Edits to a minibinder against a Vibrio DUF2726 domain-containing protein

Target sequence: MDTTQDNLRKALDKSPLYKRSILNKSERNVYFALKKLTNSFKGEFYIYPQINLGEIISAPDSPTGTAAYSAINSKRVDFCIADRHFNPIAVIEFQGEGHFQGDAKLRDDIKYKAATKAGIYYEPIYDSELSRLDVVLETRLKPILDIANIKNRP

Starting binder, 64 residues: MSEERKEELKKIAKKAVKEFKDFDLNDAQIVQVANEFVPAEHPKGFDFEDQKFVINYIVDELLS

In silico complex, binder last:
């Protein structure tokens, strides 16, 4: 028997475990704003919380591809919007105010770079925008959904 | 929105189209550059309806 597995079983035996909500209060508010927007597309899009980038982006089997994948494999985004064929279209992430001071800092962000290079739109949401989230999403995010909706038509 | 305002916004949007049309951008990058071109305070008196108009104009032109 693998002694690593026995140590894991012993750890589970020694502690209670509890379920927790997938989304905190702020995240739930954004989920509902995203849902309102995607509902206007009549079932063309799905929303997935807490998505690891390694599940939606791939890299070639090469030294440079392996290094690129290692940069994102441990990184998670708050939400992913996928089309009805389960292709990722956009990711959404909460940012503290001032986190991306200027476009240069945003463009250097690992999650931003990986998503946009893979053809996935990256939407940062700031605390100051939470009171007007519907309009912000309709202004900045809706255009990529419009494109995907058109391209998915037979 | 008035036709006069639309023409003003098109002049602004065409600057971004001219700058980016020679780049090989994917759909996500097109929407990203359109959003980056239109910051919240730009130009003077630029509300969300103005932003939507400019963003969609840039996106439509870069997709064509």
């Amino acid at each position: 028997m693998d002694t690593t597995q026995d140590n894991l079983r012993k750890a589970l035996d020694k502690s209670p475990l509890y379920k927790r909500s997938i989304l905190n209060k702020s995240e739930r508010n954004v989920y509902f704003a995203l849902k309102k927007l995607t509902n206007s597309f009549k079932g063309e899009f799905y929303i997935y919380p807490q998505i690891n980038l390694g599940e939606i982006i791939s890299a070639p089997d090469s030294p440079t591809g392996t290094a690129a994948y290692s940069a994102i494999n441990s990184k998670r985004v708050d939400f992913c919007i996928a089309d009805r064929h389960f292709n990722p279209i956009a990711v959404i992430e909460f940012q503290g105010e001032g986190h991306f001071q200027g476009d240069a800092k945003l463009r250097d962000d690992i999650k931003y770079k990986a998503a946009t290079k893979a053809g996935i739109y990256y939407e940062p949401i700031y605390d100051s925008e939470l009171s007007r989230l519907d309009v912000v999403l309709e202004t900045r995010l809706k255009p990529i959904l419009d494109i995907a909706n058109i391209k998915n038509r037979p | 929105m008035s036709e006069e305002r639309k023409e003003e916004l098109k002049k602004i949007a065409k600057k971004a189209v001219k700058e980016f049309k020679d780049f090989d951008l994917n759909d996500a990058q097109i929407v990203q550059v359109a959003n980056e071109f239109v910051p919240a305070e730009h130009p003077k008196g630029f509300d969300f309806e103005d932003q939507k108009f400019v963003i969609n104009y840039i996106v439509d032109e870069l997709l064509s």

All structures and effects on binding described here were computed predictions, not laboratory measurements.

1. The first mutant had histidine in place of Gln32 and valine in place of Asn35, both in the binder's second helix. On this prediction, the pair would make binding far weaker than in the starting design, which served as the reference. Gln32 had rested against the target's Tyr112, Thr116 and Tyr121 and hydrogen-bonded to the Tyr122 backbone. Asn35 had bonded to the target's Tyr121 and Arg140 backbone, which valine's side chain cannot do. No reliable complex emerged, and neither edit could be blamed alone.

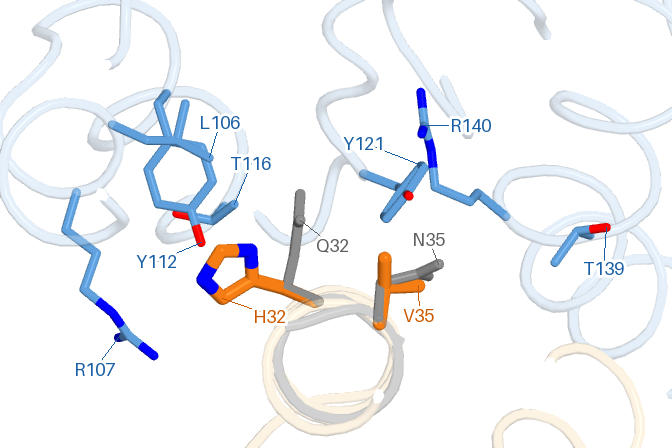
Histidine 32 and valine 35 overlaid on the reference pose near the target's Tyr112, Tyr121 and Arg140, with old side chains gray, new ones orange and target residues blue. Only one of the repeated predictions is pictured each time, with dashes for its possible hydrogen bonds; the description keeps to bonds found in a majority of the models.

2. The mutant with histidine in place of Gln29, in the same helix, was seemingly a much weaker binder when modelled. Gln29 had only grazed the target's Thr116. The binder now sat differently, with histidine against the target's Pro143 and Ile144 and bonded to the Arg140 backbone, so these contacts belonged to another, less favored arrangement.

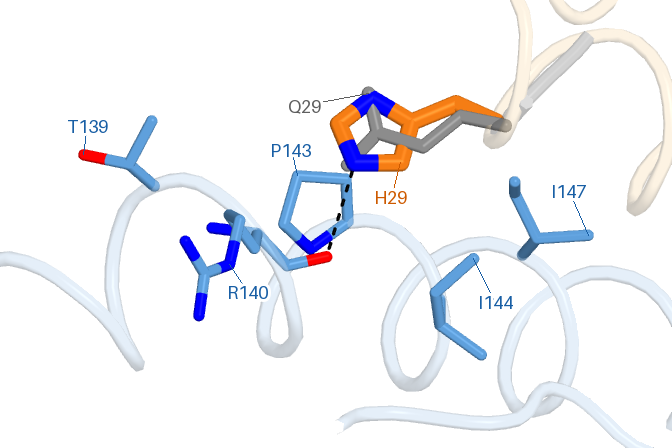
Histidine in place of Gln29 near the target's Arg140, Pro143 and Ile144, with the old binder overlaid on the new pose.

3. Threonine in place of Val31, also in the second helix, was expected to lower affinity sharply. Valine had nestled among the target's Tyr121, Pro143 and Ile144, whereas the mutant could not be placed with confidence. The two side chains are similar in shape, so the likely cost was burying a hydroxyl in a nonpolar site.

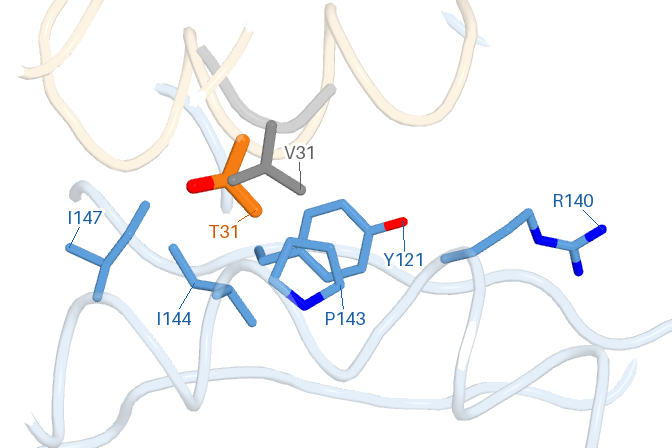
Threonine in place of Val31, overlaid on the reference pose beside the target's Tyr121, Pro143 and Ile144.

4. Per the model, binding after putting aspartate in place of Asn35 and tryptophan in place of Phe48 moved far downward, with no dependable pose. Aspartate lacks the donor group that Asn35 could offer the target's Arg140 backbone. Phe48, in the binder's third helix, had lain against the target's Arg132, Val135, Val136 and Thr139, where a larger ring might not fit. Either edit could have been responsible.

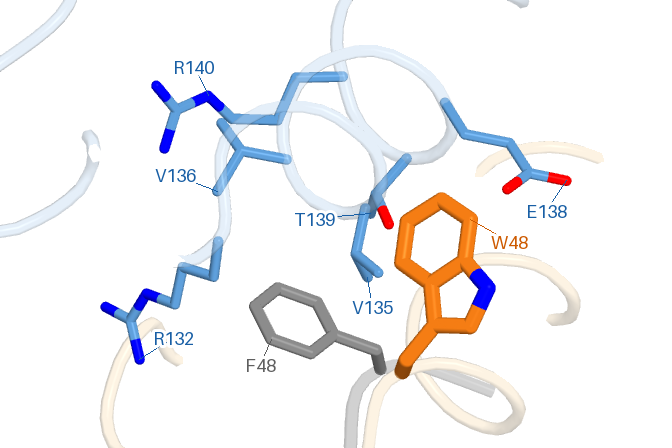
Tryptophan in place of Phe48, overlaid on the reference pose near the target's Arg132, Val135, Val136 and Thr139.

5. On this prediction, leucine in place of Ala28 would make binding much weaker. The alanine, early in the second helix, had fitted against the target's Gly119, Ile120 and Tyr121. The mutant found no convincing position, which suggested that this spot had room for little more than a methyl group.

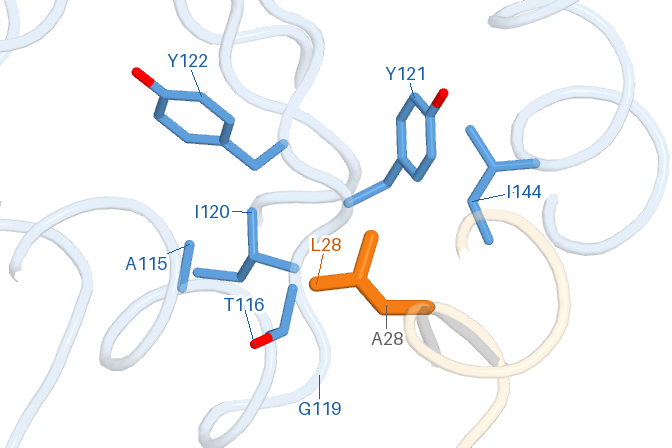
Leucine in place of Ala28, overlaid on the reference pose against the target's Gly119, Ile120 and Tyr121.

6. The mutant with lysine in place of Gln32, modelled with the target, was seemingly a weaker binder. Lysine still touched the target's Tyr112 but lost Thr116, Tyr121 and the Tyr122 backbone bond. The binder's Glu36 also lost its bond to Tyr112, and Phe48 left the target's Arg132 and Val136. A positive charge was probably ill suited to this partly aromatic surface.

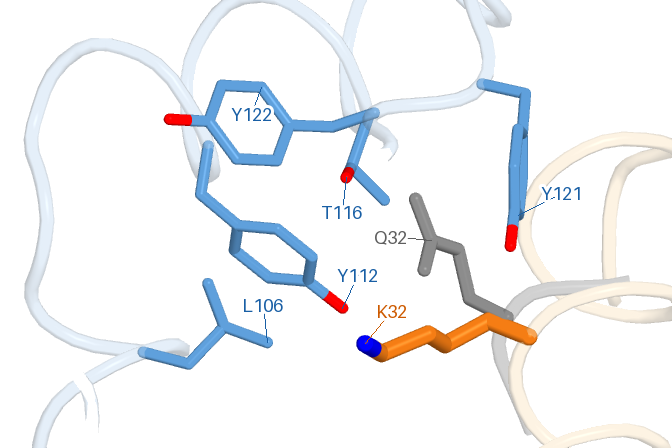
Lysine in place of Gln32, with the target's Tyr112, Thr116, Tyr121 and Tyr122.

7. Tyrosine in place of Asn26, together with arginine in place of Glu36, was expected to lower affinity greatly, and the pose became uncertain. Asn26, in the loop before the second helix, had hydrogen-bonded to the target's Thr116 backbone. Glu36, within that helix, had sat near the target's like-charged Asp103 but bonded to Tyr112 and formed a salt bridge with Arg107. Reversing its charge plausibly created repulsion from Arg107, though the two edits were not separated.

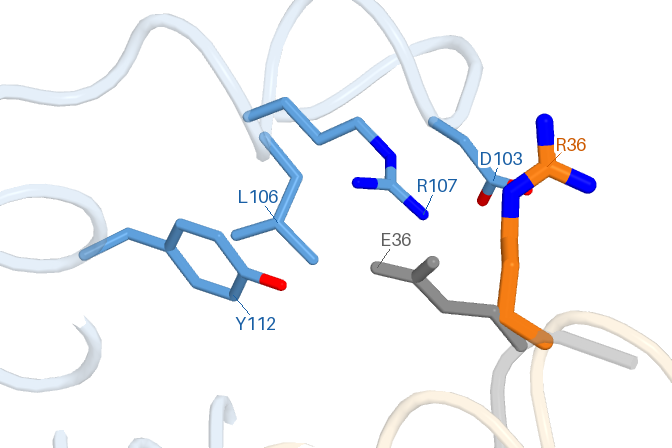
Arginine in place of Glu36, overlaid on the reference pose near the target's Asp103, Arg107 and Tyr112.

8. Per the model, binding after putting arginine in place of Lys52 and tyrosine in place of Asn56, both in the third helix, moved upward. Arginine kept lysine's packing against the target's Glu138 and Thr139, trading a salt bridge with the former for a hydrogen bond to the latter. Where asparagine had only brushed the target's Pro143, tyrosine lay against Pro143 and Asp146 and bonded to the aspartate. Either edit may have supplied the gain, and both entered the new reference.

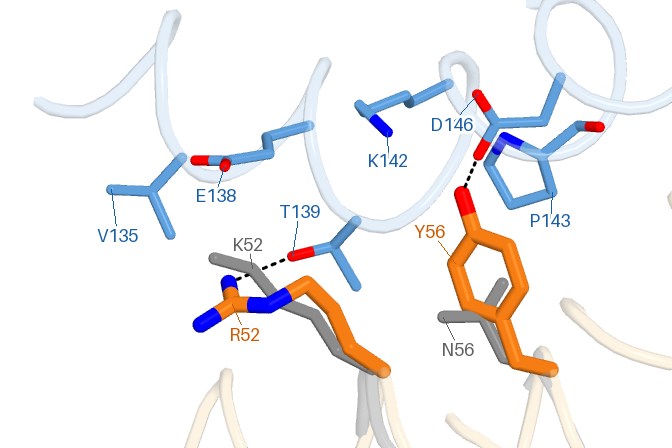
Arginine in place of Lys52 and tyrosine in place of Asn56, facing the target's Glu138, Thr139, Pro143 and Asp146.

9. On this prediction, aspartate in place of Glu36 would make binding about the same. The shorter acid kept the salt bridge with the target's Arg107, suggesting that charge mattered more than reach. The binder's Gln32 lost contact with the target's Thr116 at no evident cost. The reference retained glutamate.

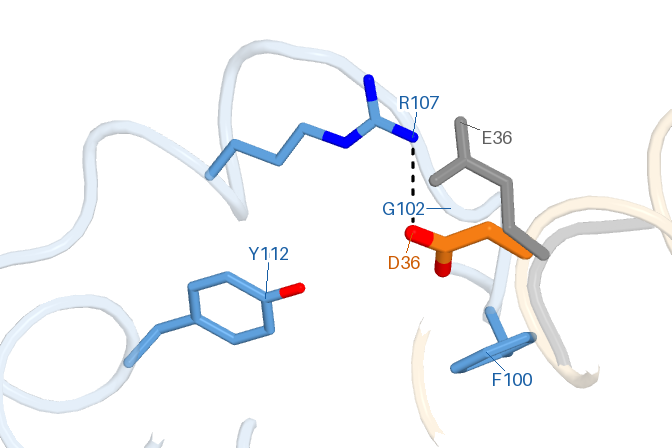
Aspartate in place of Glu36, near the target's Arg107 and Tyr112.

10. The mutant with histidine in place of Arg52 was seemingly a weaker binder in the modelled complex. Shorter and mostly uncharged, histidine made no lasting contact, probably because it could not reach the target's Glu138 and Thr139 as arginine had. The binder's Phe48 gained contact with Glu138 but again lost Arg132 and Val136.

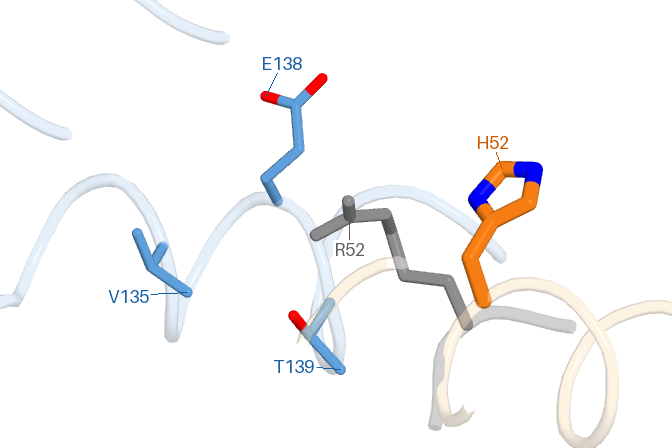
Histidine in place of Arg52, opposite the target's Val135, Glu138 and Thr139.

11. Histidine in place of Asn26 was expected to lower affinity. The ring only skimmed the target's Thr116 and Lys117, and the hydrogen bond to the Thr116 backbone disappeared. The binder's Gln32 also left Thr116, but that had been harmless in mutant 9, making the missing bond the likelier cause.

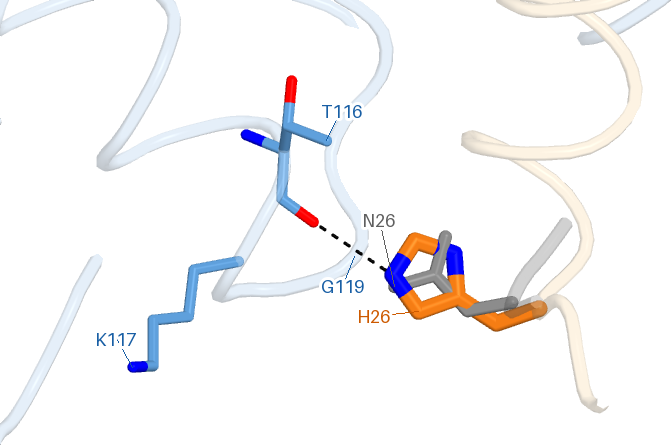
Histidine in place of Asn26, beside the target's Thr116, Lys117 and Gly119.

12. Per the model, binding after putting glutamate in place of Ile55 moved steeply downward. This third-helix isoleucine had covered the target's Thr139 and Pro143, and the mutant had no well-defined pose. Glutamate presumably gave up nonpolar packing while bringing a charge to a site sheltered from water.

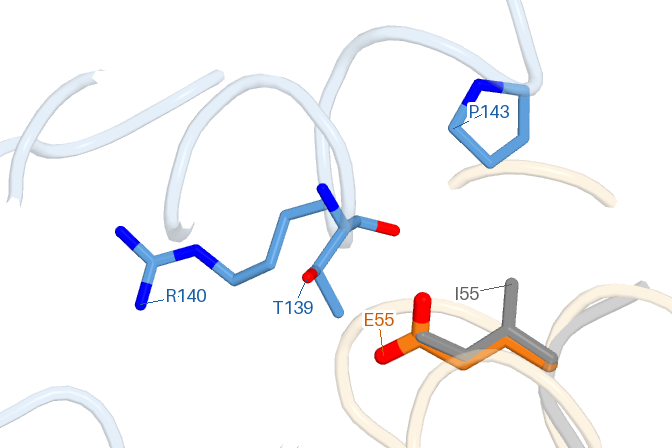
Glutamate in place of Ile55, overlaid on the reference pose near the target's Thr139 and Pro143.

13. On this prediction, serine in place of Gln29 with leucine in place of Arg52 would make binding far weaker, leaving no trustworthy complex. Leucine could not reproduce arginine's hydrogen bond to the target's Thr139 or complement the acidic Glu138. Yet editing Gln29 alone had been damaging in mutant 2, so serine may have contributed. That residue's faint contact with the target's Thr116 did not explain such sensitivity.

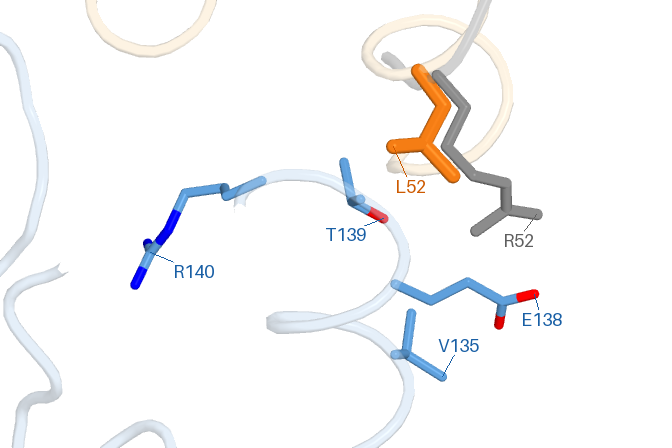
Leucine in place of Arg52, overlaid on the reference pose near the target's Glu138 and Thr139.

14. The mutant with valine in place of Glu41 and tryptophan in place of Leu63 was seemingly no different as a binder when modelled. Position 41, in a binder loop, stayed clear of the target with either residue. At the end of the third helix, tryptophan kept leucine's contact with the target's Ile147 and added Ile150 and Lys151. The broader contact brought no net benefit, and neither edit was kept.

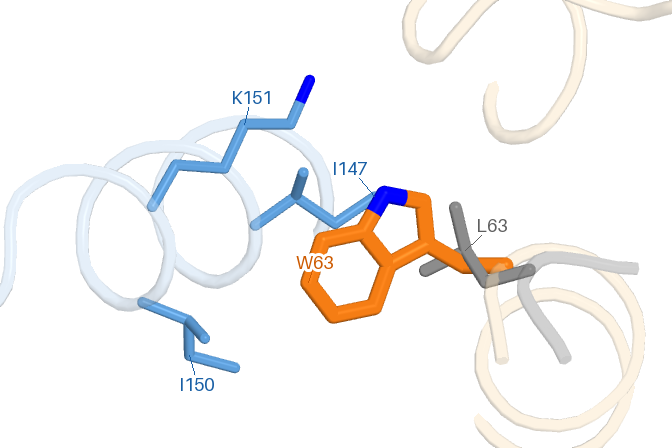
Tryptophan in place of Leu63, with the target's Ile147, Ile150 and Lys151.

15. Isoleucine in place of Gln51 and leucine in place of Tyr56, both in the third helix, were expected to lower affinity. Isoleucine met the target's Thr139 as glutamine had, while leucine kept Pro143 but lost the packing and hydrogen bond with Asp146. The binder's Gln32 gained packing against Tyr122, but Arg52, Ile55 and Val59 parted from the target's Glu138, Pro143 and Ile147, respectively. Losing tyrosine may have loosened the helix, though that edit was not tested alone.

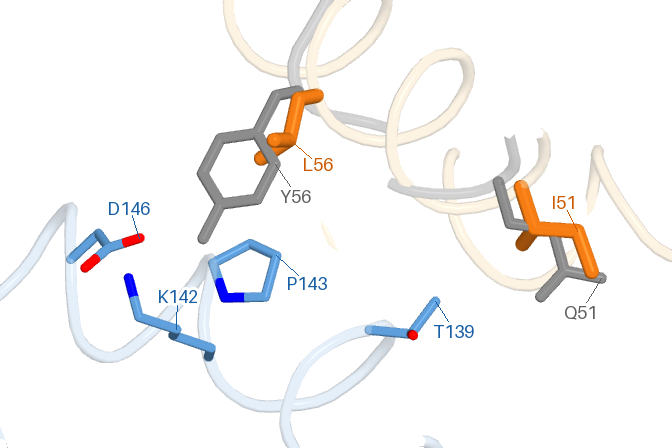
Isoleucine in place of Gln51 and leucine in place of Tyr56, near the target's Thr139, Pro143 and Asp146.

16. Per the model, binding after putting asparagine in place of Ile55 moved far downward, again without a credible pose. Since a neutral amide fared as poorly as glutamate, the shared problem was probably the loss of hydrophobic packing against the target's Thr139 and Pro143.

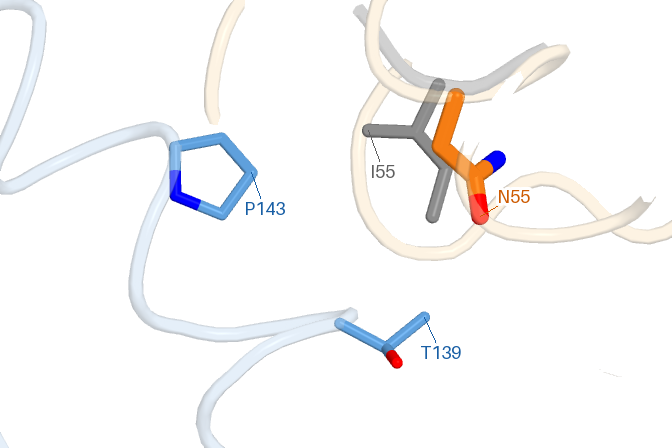
Asparagine in place of Ile55, overlaid on the reference pose beside the target's Thr139 and Pro143.

17. On this prediction, alanine in place of Pro39, at the end of the second helix, would make binding stronger. Proline had touched only Gln101 in a target loop, whereas alanine reached both Gln101 and Phe100. Removing proline's rigid ring may have let the helix end settle against that loop. This mutant became the reference.

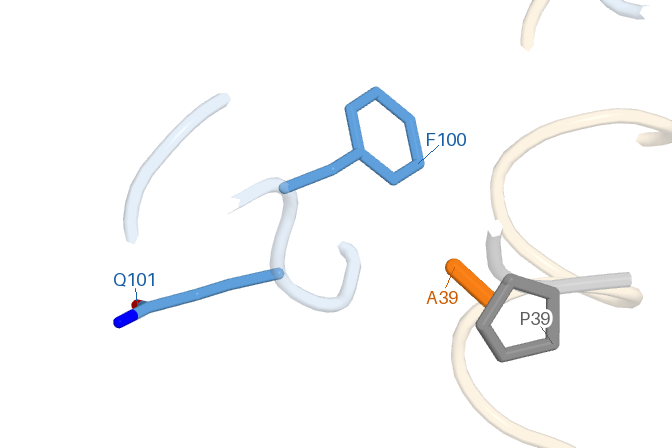
Alanine in place of Pro39, next to the target's Phe100 and Gln101.

18. The mutant with glutamine in place of Asn26 and phenylalanine in place of Tyr56 was seemingly a much weaker binder in the model. The longer amide lost the bond to the target's Thr116 backbone and only grazed Thr116, Lys117 and Gly119, while the binder's Gln32 also left Thr116. Phenylalanine, lacking a hydroxyl, kept the target's Pro143 but lost Asp146. Both missing hydrogen bonds plausibly mattered, in unknown proportions.

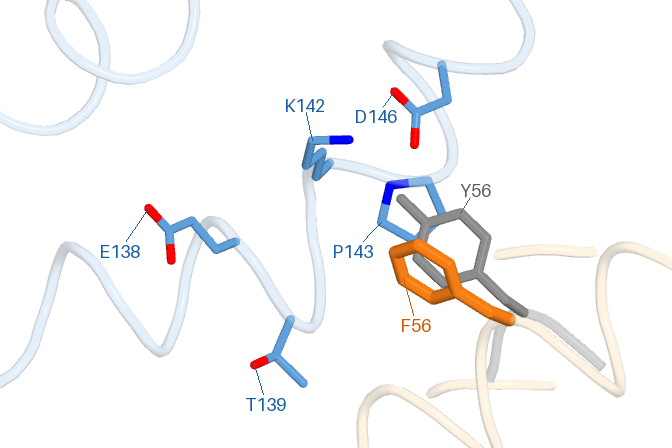
Phenylalanine in place of Tyr56, near the target's Pro143 and Asp146.

19. Methionine in place of Gln32 was expected to leave affinity roughly intact. It lay against the target's Tyr112 and Tyr121 but gave up Thr116 and the Tyr122 backbone bond. That bond therefore seemed replaceable, and the comparison with lysine suggested that a neutral chain spanning both aromatic rings mattered more. The reference retained glutamine.

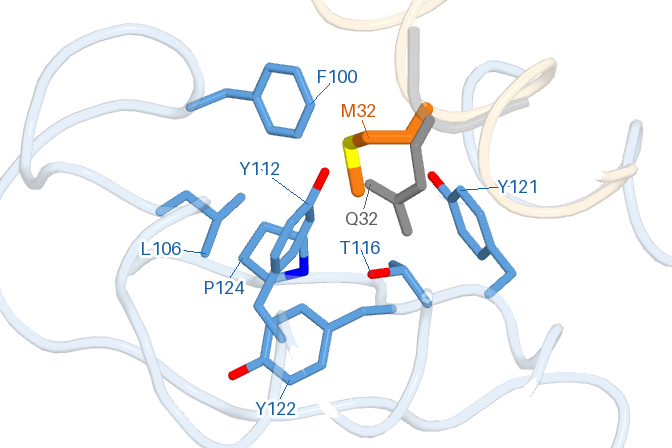
Methionine in place of Gln32, with the target's Tyr112, Thr116, Tyr121 and Tyr122.

The best design was mutant 17, carrying alanine in place of Pro39, arginine in place of Lys52 and tyrosine in place of Asn56. It had a confidently modelled interface and was predicted to bind far better than the starting design.

Final binder: MSEERKEELKKIAKKAVKEFKDFDLNDAQIVQVANEFVAAEHPKGFDFEDQRFVIYYIVDELLS

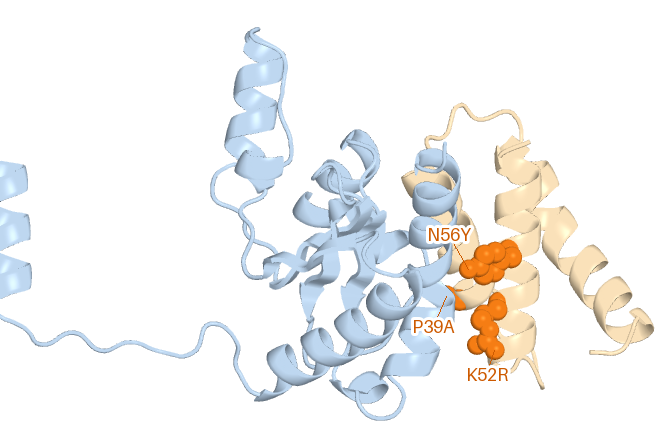
The whole final complex, with the target pale blue, the binder pale orange and side chains that differ from the start as orange spheres.

The predictions favored a closely fitted nonpolar core on the binder: small Ala28 against the target's Gly119 to Tyr121, Val31 among Tyr121, Pro143 and Ile144, and Ile55 over Thr139 and Pro143. The binder's Phe48 extended this surface toward the target's Val135 and Val136, and Val59 and Leu63 covered Ile147, though none was edited alone. Alanine suited position 39, beside the target's Phe100, and a neutral glutamine or methionine suited position 32.

Around that core, the predictions favored Asn26 for the target's Thr116 backbone, an acid at 36 near Arg107, long, basic Arg52 for Glu138 and Thr139, and Tyr56 for Pro143 and Asp146. Asn35 bonded to the target's Tyr121 and Arg140, although the evidence for positions 35 and 56 came only from paired edits. The predictions argued against bulk at binder position 28, polarity at 31 or 55, lysine at 32, histidine at 26 or 52, and treating Gln29 as free to change because it hardly touched the target.